Side-chain swaps in a nanobody against an ArsR family regulator

The target was an ArsR family transcriptional regulator from Halobacteria.

Target sequence: MRKSADWMTIWDDRILEIMSAEGPTSPTPLSKHEYVDIGKSGVSKRLNRMKDHGLVQELGNGVYSITPAGESYLEGELDAKSIEEGSEAENGDENAHV

Starting nanobody, numbered sequentially along its chain: AVQLQASGGGFVQPGGSLRLSCAASGFTFDTFADGWFRQAPGKEREFVSYINLNKGSTYYADSVKGRFTISRDNSKNTVYLQMNSLRAEDTATYYCAKLVALDPSNPGEAKLYWGQGTQVTVSS

A model of the two together, with the target as the first chain:
């Protein structure tokens, strides 16, 4: 059983399910998906909210992927109420390389 | 220290092929996924391809489907991008990236690491 937070909607669960099964995607294809009944701007708002809570990661050019936290949420292994806002997968450029 | 080393770029004619490699070393955290991204001059960085480590599932941007193939060699901790039927619009700096989970007890602690870019130029 998934453990959702008060800020989450059913659309968050469906978006995460699509991303887990079909891979990275963006608001336009998501808004046209048969399991998603909200428009592009609504999808964008959901993705940003989930990003702020670490459930998705923005990859660039409007493409998002599900994170390990998002997969754990779908499996009922993560309590979304326990996640602090503003902690997301960092899109860091601090790789340690030559 | 963690390192992502991308290689295999170069000059190629339209219709040609290249194989990019990205070797990873020094990572002690669990890898969730590897990816390839590209950036042409004056444009934003663009998703190209992504492979989920545990599921083995592969994903591609629409612009490269059927032409590019991502794969991994786990024994070498290396991800590859086979690029076939190259077109002028594929010209870009290509970057590899690794998404890792830094702390399973804090689920918001995933991090996306980037390698150095390798230039791919497709021109007659």
């Amino acid at each position: 059983m998934r453990k959702s937070a008060d800020w989450m909607t059913i659309w968050d669960d469906r978006i995460l399910e699509i991303m887990s099964a079909e891979g990275p995607t963006s608001p336009t294809p998501l808004s046209k998906h048969e399991y998603v009944d909200i428009g592009k701007s609504g999808v964008s708002k959901r993705l940003n909210r989930m990003k702020d809570h670490g459930l998705v990661q923005e990859l660039g050019n409007g493409v998002y992927s599900i994170t390990p936290a998002g997969e754990s949420y779908l499996e009922g292994e993560l309590d979304a109420k326990s996640i602090e806002e503003g902690s997301e997968a960092e899109n860091g450029d601090e790789n340690a390389h030559v | 220290a963690v390192q992502l080393q991308a290689s295999g770029g170069g000059f190629v004619q339209p219709g040609g092929s290249l194989r990019l490699s990205c070797a990873a070393s020094g990572f002690t955290f669990d890898t969730f996924a590897d990816g390839w991204f590209r950036q042409a001059p004056g444009k934003e960085r663009e998703f190209v391809s992504y492979i989920n480590l545990n599921k083995g599932s592969t994903y591609y941007a629409d612009s490269v489907k059927g032409r590019f193939t991502i794969s991994r060699d786990n024994s070498k901790n290396t991800v590859y991008l086979q690029m076939n039927s190259l077109r002028a619009e594929d010209t870009a700096t290509y970057y590899c990236a690794k998404l890792v989970a830094l702390d399973p007890s804090n689920p918001g602690e995933a991090k996306l690491y980037w390698g150095q870019g390798t230039q791919v130029t497709v021109s007659s």

All structures and effects on binding described here were computed, and none has been tested by experiment.

The first variant combined Tyr50→Ile in the binder's CDR2 loop with Leu99→Val in CDR3. Tyr50 had rested against target Pro24, Leu59 and Ser65, while Leu99 had grazed target Ser65, Ile66 and Pro68. In this variant, predicted recognition of the target was poorer than in the starting design, which was retained. No reliable bound structure emerged. Both swaps shortened a side chain and may have left the interface underfilled.

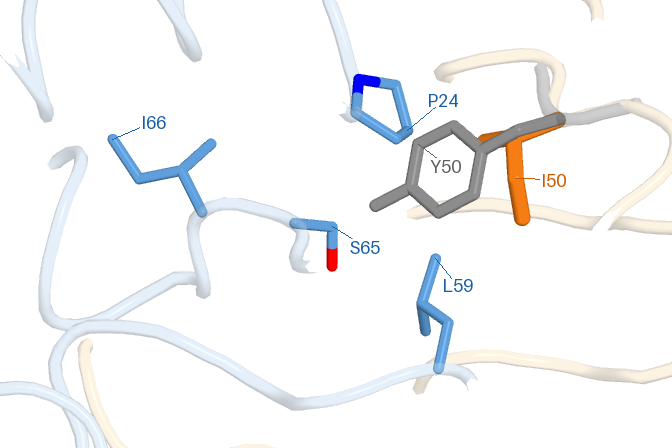
Tyr50→Ile overlaid on the earlier pose, with the old side chain gray, the new one orange, and target Pro24, Leu59, Ser65 and Ile66 blue. Only one of the repeated predictions is pictured each time, with dashes for its possible hydrogen bonds; only those that persist from model to model count as bonds in the text.

Lys55→Tyr in CDR2 was paired with Tyr113→Lys in CDR3. Lys55 had formed a hydrogen bond to target Ser20 and a salt bridge to target Glu71, whereas Tyr113 had no consistent partner. Following these swaps, the binder was expected to hold the target less tightly. Its placement was uncertain, but removing a positive charge beside Glu71 was a plausible cost.

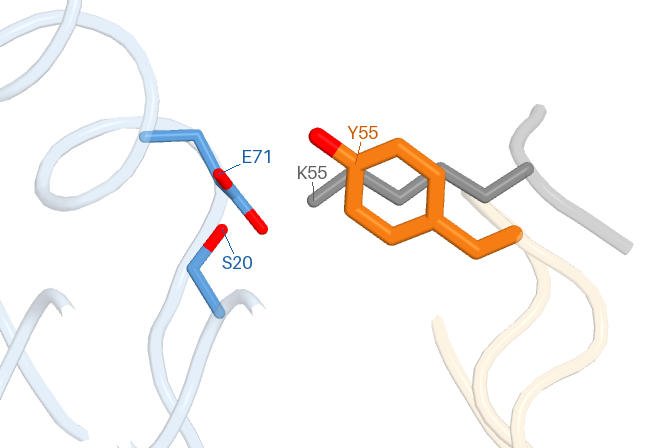
Lys55→Tyr beside target Ser20 and Glu71.

Tyr50→Asn and Leu99→Asp replaced the ring lying on target Pro24, Leu59 and Ser65 and the leucine near target Pro68. This variant was predicted to be a far worse binder than the best design so far, and it could not be positioned with confidence. Small polar groups probably suited this largely nonpolar patch badly, particularly aspartate, whose charge is costly to withdraw from water.

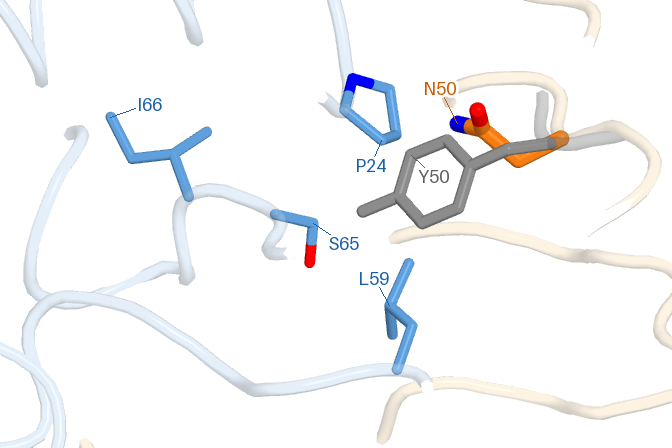
Tyr50→Asn overlaid on the earlier pose, with target Pro24, Leu59, Ser65 and Ile66.

Next came Phe32→Tyr in CDR1 with Glu109→Ser in CDR3. Phe32 had lain against target Ile66, Thr67, Pro68 and Glu71, and Glu109 had made no lasting contact. Relative to the best design so far, computed affinity was neither appreciably raised nor lowered, and the swaps were not kept. Tyr32 preserved the packing and added hydrogen bonds to Glu71 and the Ile66 backbone, while Ser109 brushed target Glu88. The new bonds may only have repaid those given up with water.

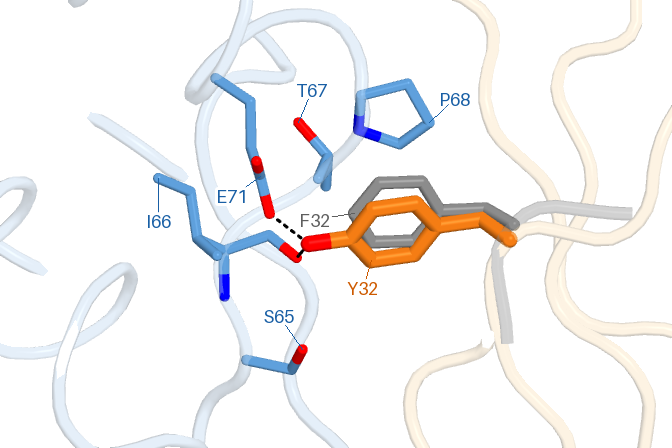
Phe32→Tyr among target Ser65, Ile66, Thr67, Pro68 and Glu71.

Lys111→Leu and Leu112→Val altered neighbors in CDR3. Lys111 had leaned on target Glu90, and Leu112 had lightly touched target Gln57, Leu59 and the stretch from Glu90 to Gly92. In this variant, modeled recognition was poorer than in the best design so far. With no dependable structure, the loss of charge near an acidic segment and the shorter reach of valine both remained possible causes.

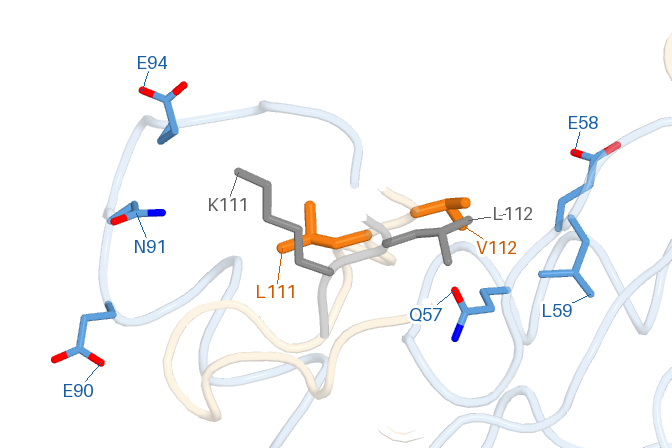
Lys111→Leu and Leu112→Val near target Gln57, Leu59, Glu90 and Asn91.

Phe32→Val replaced the ring beside target Thr67 and Pro68, and Gly108→Lys added a side chain where CDR3 had skimmed target Glu88 and Ala89. Following these swaps, the nanobody was predicted to bind less tightly. Its new contacts could not be established. Valine probably covered less of the surface than the ring had, although the lysine may also have contributed.

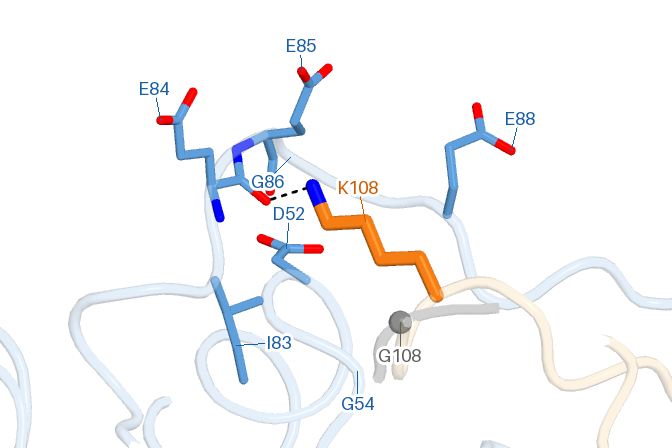
Gly108→Lys with target Asp52, Gly54, Ile83, Glu84, Glu85 and Glu88.

Ala101→Leu and Gly108→Phe enlarged two CDR3 residues. Ala101 had sat on target Pro68, and Gly108 had made only glancing contact with target Glu88 and Ala89. The variant was a better predicted binder and became the best design so far. Leu101 stayed on Pro68, while Phe108 settled against target Ala69, Leu78 and Ile83. Covering this hydrophobic patch was the likelier source of the gain, though the swaps were not tested separately.

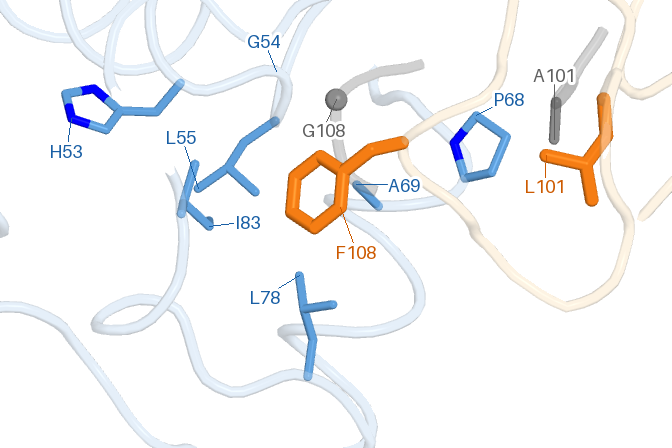
Gly108→Phe and Ala101→Leu with target Pro68, Ala69, Leu78 and Ile83.

On this new background, Phe32→Pro alone replaced the ring that contacted target Thr67, Pro68 and Glu71. Relative to the best design so far, predicted affinity was greatly lowered, and no trustworthy complex was obtained. Proline lacks both an aromatic face and a backbone amide hydrogen, so it may have distorted CDR1 as well as removing packing.

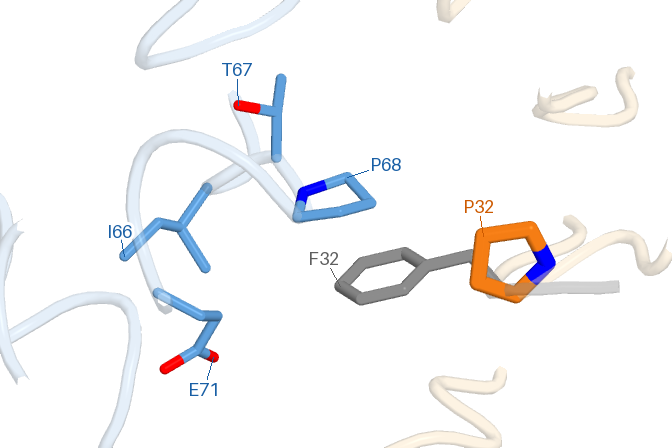
Phe32→Pro beside target Ile66, Thr67, Pro68 and Glu71.

Leu112→Ile moved the branch point of a side chain that rested on target Gln57. In this variant, predicted recognition was poorer than in the best design so far. Ile112 still met Gln57, but hydrogen bonds disappeared elsewhere, between binder Tyr50 and target Ser65 and between the backbones of binder Pro107 and target Ala69. Branching closer to the main chain may have shifted the way the binder sat.

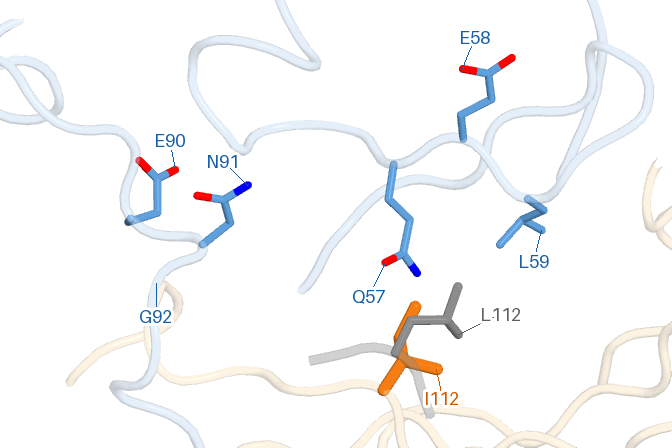
Leu112→Ile near target Gln57, Glu58, Leu59 and Asn91.

Leu99→Val was combined with Leu112→Asn. Leu99 had grazed target Ile66 and Pro68, and Leu112 had lain on target Gln57. Following these swaps, the binder was expected to bind less tightly. Val99 just reached Gln57, and Asn112 hydrogen-bonded to target Gln57 and Asn91. Binder Lys55 gained a salt bridge to target Glu71, and binder Phe108 met target Ser87. The hydrogen bonds from binder Tyr50 and Pro107 were again lost, however, and the added contacts apparently did not compensate.

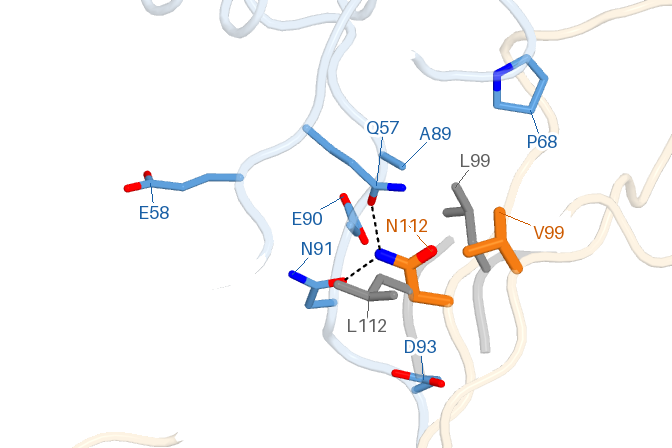
Leu112→Asn and Leu99→Val with target Gln57, Pro68, Glu90 and Asn91.

Tyr50→Ile with Leu99→Phe removed one aromatic ring and introduced another. Tyr50 had covered target Pro24, Leu59 and Ser65 and hydrogen-bonded to the serine, while Leu99 had scarcely reached target Ile66 and Pro68. This variant was modeled as a worse binder than the best design so far. Phe99 engaged target Gln57, Thr67 and Pro68, but Ile50 retained only Pro24, and binder Leu112 lost its packing on Gln57. Bulk at position 99 seemed unable to stand in for the tyrosine.

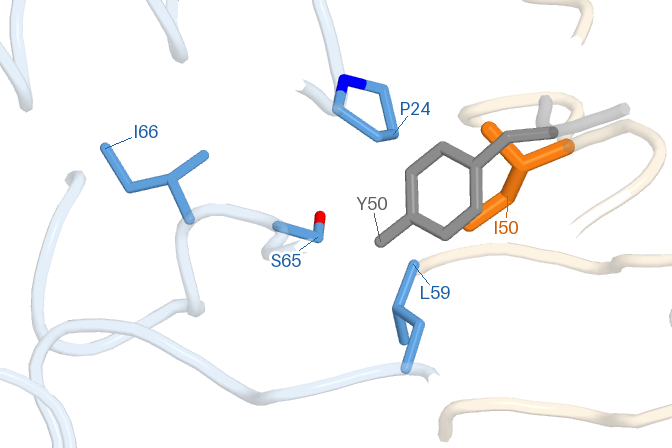
Tyr50→Ile against target Pro24, Leu59, Ser65 and Ile66.

Pro107→Val was tried with Leu112→Asp. Pro107, in CDR3, had contacted target Pro68, Ala69 and Ser72 and shared a backbone hydrogen bond with Ala69, while Leu112 had adjoined target Gln57. Relative to the best design so far, computed affinity was sharply lowered, and the binding mode was unresolved. Losing proline may have loosened the loop, and aspartate may have been repelled by the target's acidic tail.

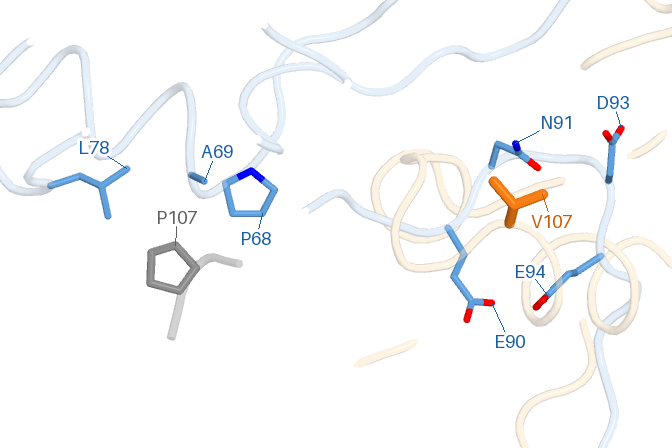
Pro107→Val overlaid on the earlier pose, with target Pro68, Ala69, Leu78 and Glu90.

Phe32→Tyr and Lys55→Arg changed the ring on target Thr67, Pro68 and Glu71 and the lysine against target Ser20. In this variant, predicted recognition was poorer than in the best design so far. Tyr32 kept the packing and hydrogen-bonded to Glu71, while Arg55 formed a hydrogen bond to Ser20 and a salt bridge to Glu71. These contacts did not explain the decline, although the backbone bond from binder Pro107 to target Ala69 was once more missing.

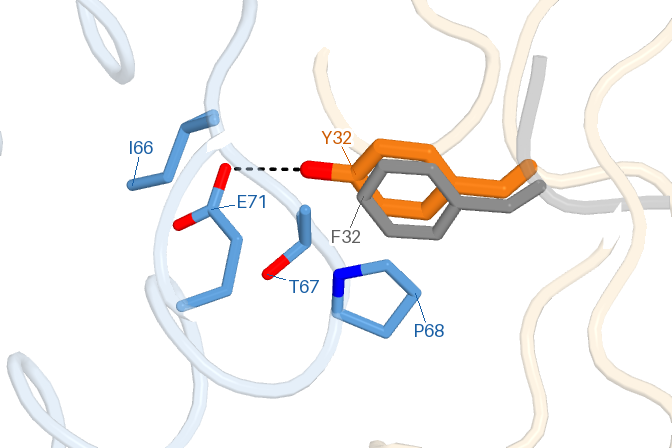
Phe32→Tyr with target Ile66, Thr67, Pro68 and Glu71.

Phe32→Tyr, beside target Thr67, Pro68 and Glu71, was then paired with Phe108→Ala, which removed the ring on target Ala69, Leu78 and Ile83. Following these swaps, the nanobody was predicted to bind less tightly. Ala108 only brushed Ala69, and Tyr32 contacted Thr67 and Pro68. Binder Lys55 gained a salt bridge to Glu71, but binder Pro107 lost its backbone bond. The uncovered hydrophobic patch suggested a role for Phe108, although Tyr32 may have shared responsibility.

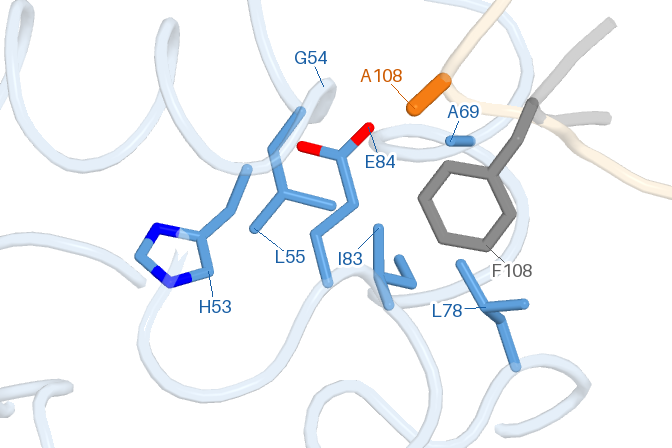
Phe108→Ala beside target Ala69, Leu78 and Ile83.

Tyr59→Phe in CDR2 accompanied Leu101→Ile. Binder Tyr59 had lain along target Glu22, Gly23 and Pro24, and Leu101 had rested on target Pro68. This variant was a better predicted binder than the best design so far, and both swaps were carried forward. Phe59 kept the tyrosine's contacts and added target Ala21, whereas Ile101 only grazed Pro68. Shedding the hydroxyl may have let the ring fit more closely, but the contribution of each swap remained unknown.

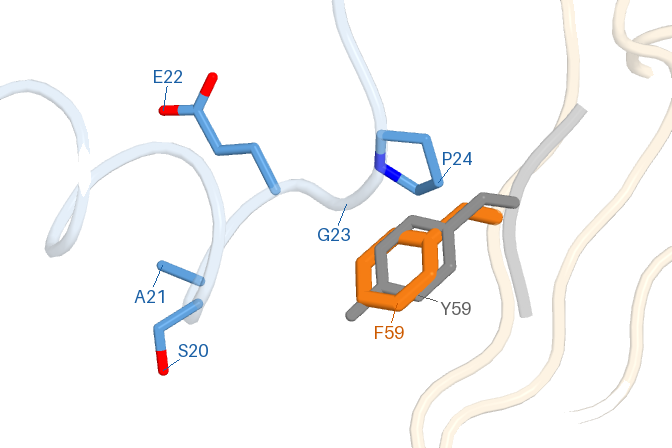
Tyr59→Phe along target Ser20, Ala21, Glu22, Gly23 and Pro24.

Phe32→Arg was combined with Ala110→Leu in CDR3. Both original residues had touched target Pro68, and Phe32 had also met target Thr67 and Glu71. Relative to the best design so far, expected affinity was greatly lowered, with no convincing bound arrangement. Arginine was probably a poor substitute for the ring despite the nearby glutamate, and leucine may have crowded Pro68.

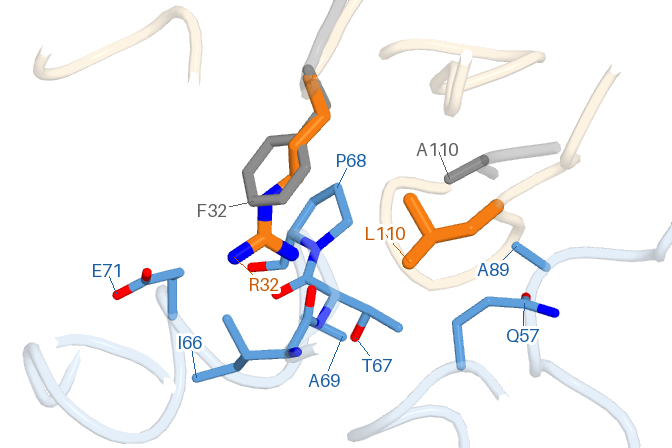
Phe32→Arg and Ala110→Leu overlaid on the earlier pose, with target Thr67, Pro68, Ala69 and Glu71.

Asn54→Arg lengthened a CDR2 residue that had only just reached target Glu71. In this variant, predicted recognition was improved over the best design so far, and the swap was kept. Arg54 lay against Glu71, hydrogen-bonded to target Ser72 and the Pro68 backbone, and formed a salt bridge with target Glu75. Binder Asn52 gained a hydrogen bond to Glu71, and binder Lys55 packed against the same residue. Arginine's reach and charge appeared to suit this acidic helix, outweighing the packing lost between binder Phe47, Pro107 and Phe108 and target Val63, Ser72 and Ile83, respectively.

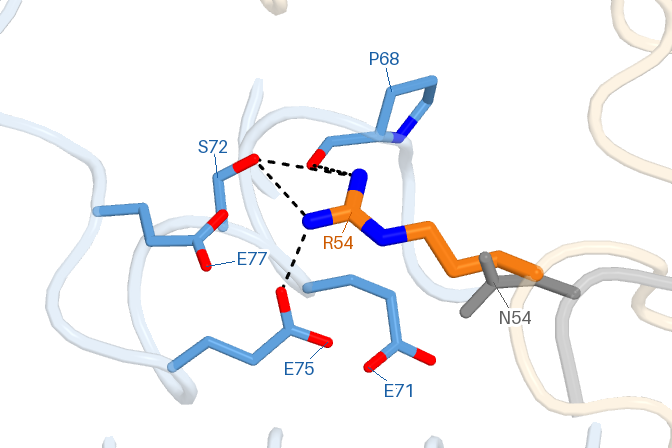
Asn54→Arg with target Pro68, Glu71, Ser72 and Glu75.

The best design overall carried Asn54→Arg, Tyr59→Phe, Ala101→Ile and Gly108→Phe. It was predicted to bind far better than the starting nanobody, and its interface was modeled with confidence.

Its sequence: AVQLQASGGGFVQPGGSLRLSCAASGFTFDTFADGWFRQAPGKEREFVSYINLRKGSTFYADSVKGRFTISRDNSKNTVYLQMNSLRAEDTATYYCAKLVILDPSNPFEAKLYWGQGTQVTVSS

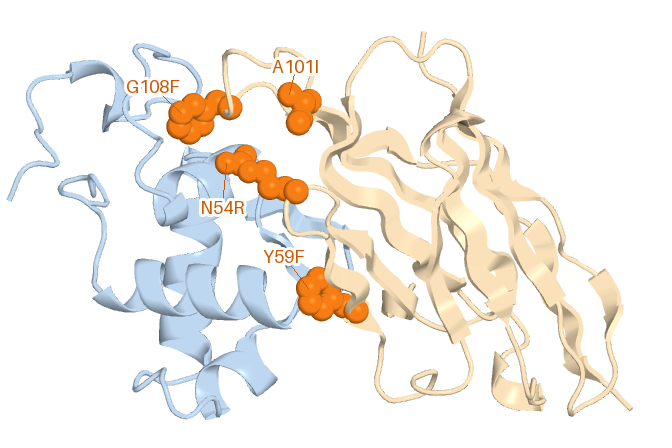
The whole final complex, with the target pale blue, the binder pale orange and the side chains that differ from the start as orange spheres.

Taken together, the predictions favored a binder that laid aromatic rings on several patches of the target. Binder Phe32 covered target Thr67, Pro68 and Glu71, and binder Tyr50 met target Pro24 and hydrogen-bonded to Ser65. Binder Phe59 followed target Ala21 through Pro24, and binder Phe108 covered target Ala69 and Leu78. Beside this packing, they favored a long, positively charged side chain at binder position 54, reaching target Ser72 and Glu75. They also favored retaining the binder's Lys55, Leu99, Pro107 and Leu112, along with the backbone hydrogen bond to target Ala69.

The predictions disfavored variants with nonaromatic residues at binder positions 32 or 50, aspartate at 99 or 112, or even isoleucine at 112, although most of these swaps were examined only in pairs. Extra hydrogen bonds and salt bridges brought no predicted benefit in variants that gave up the existing backbone bond to the target.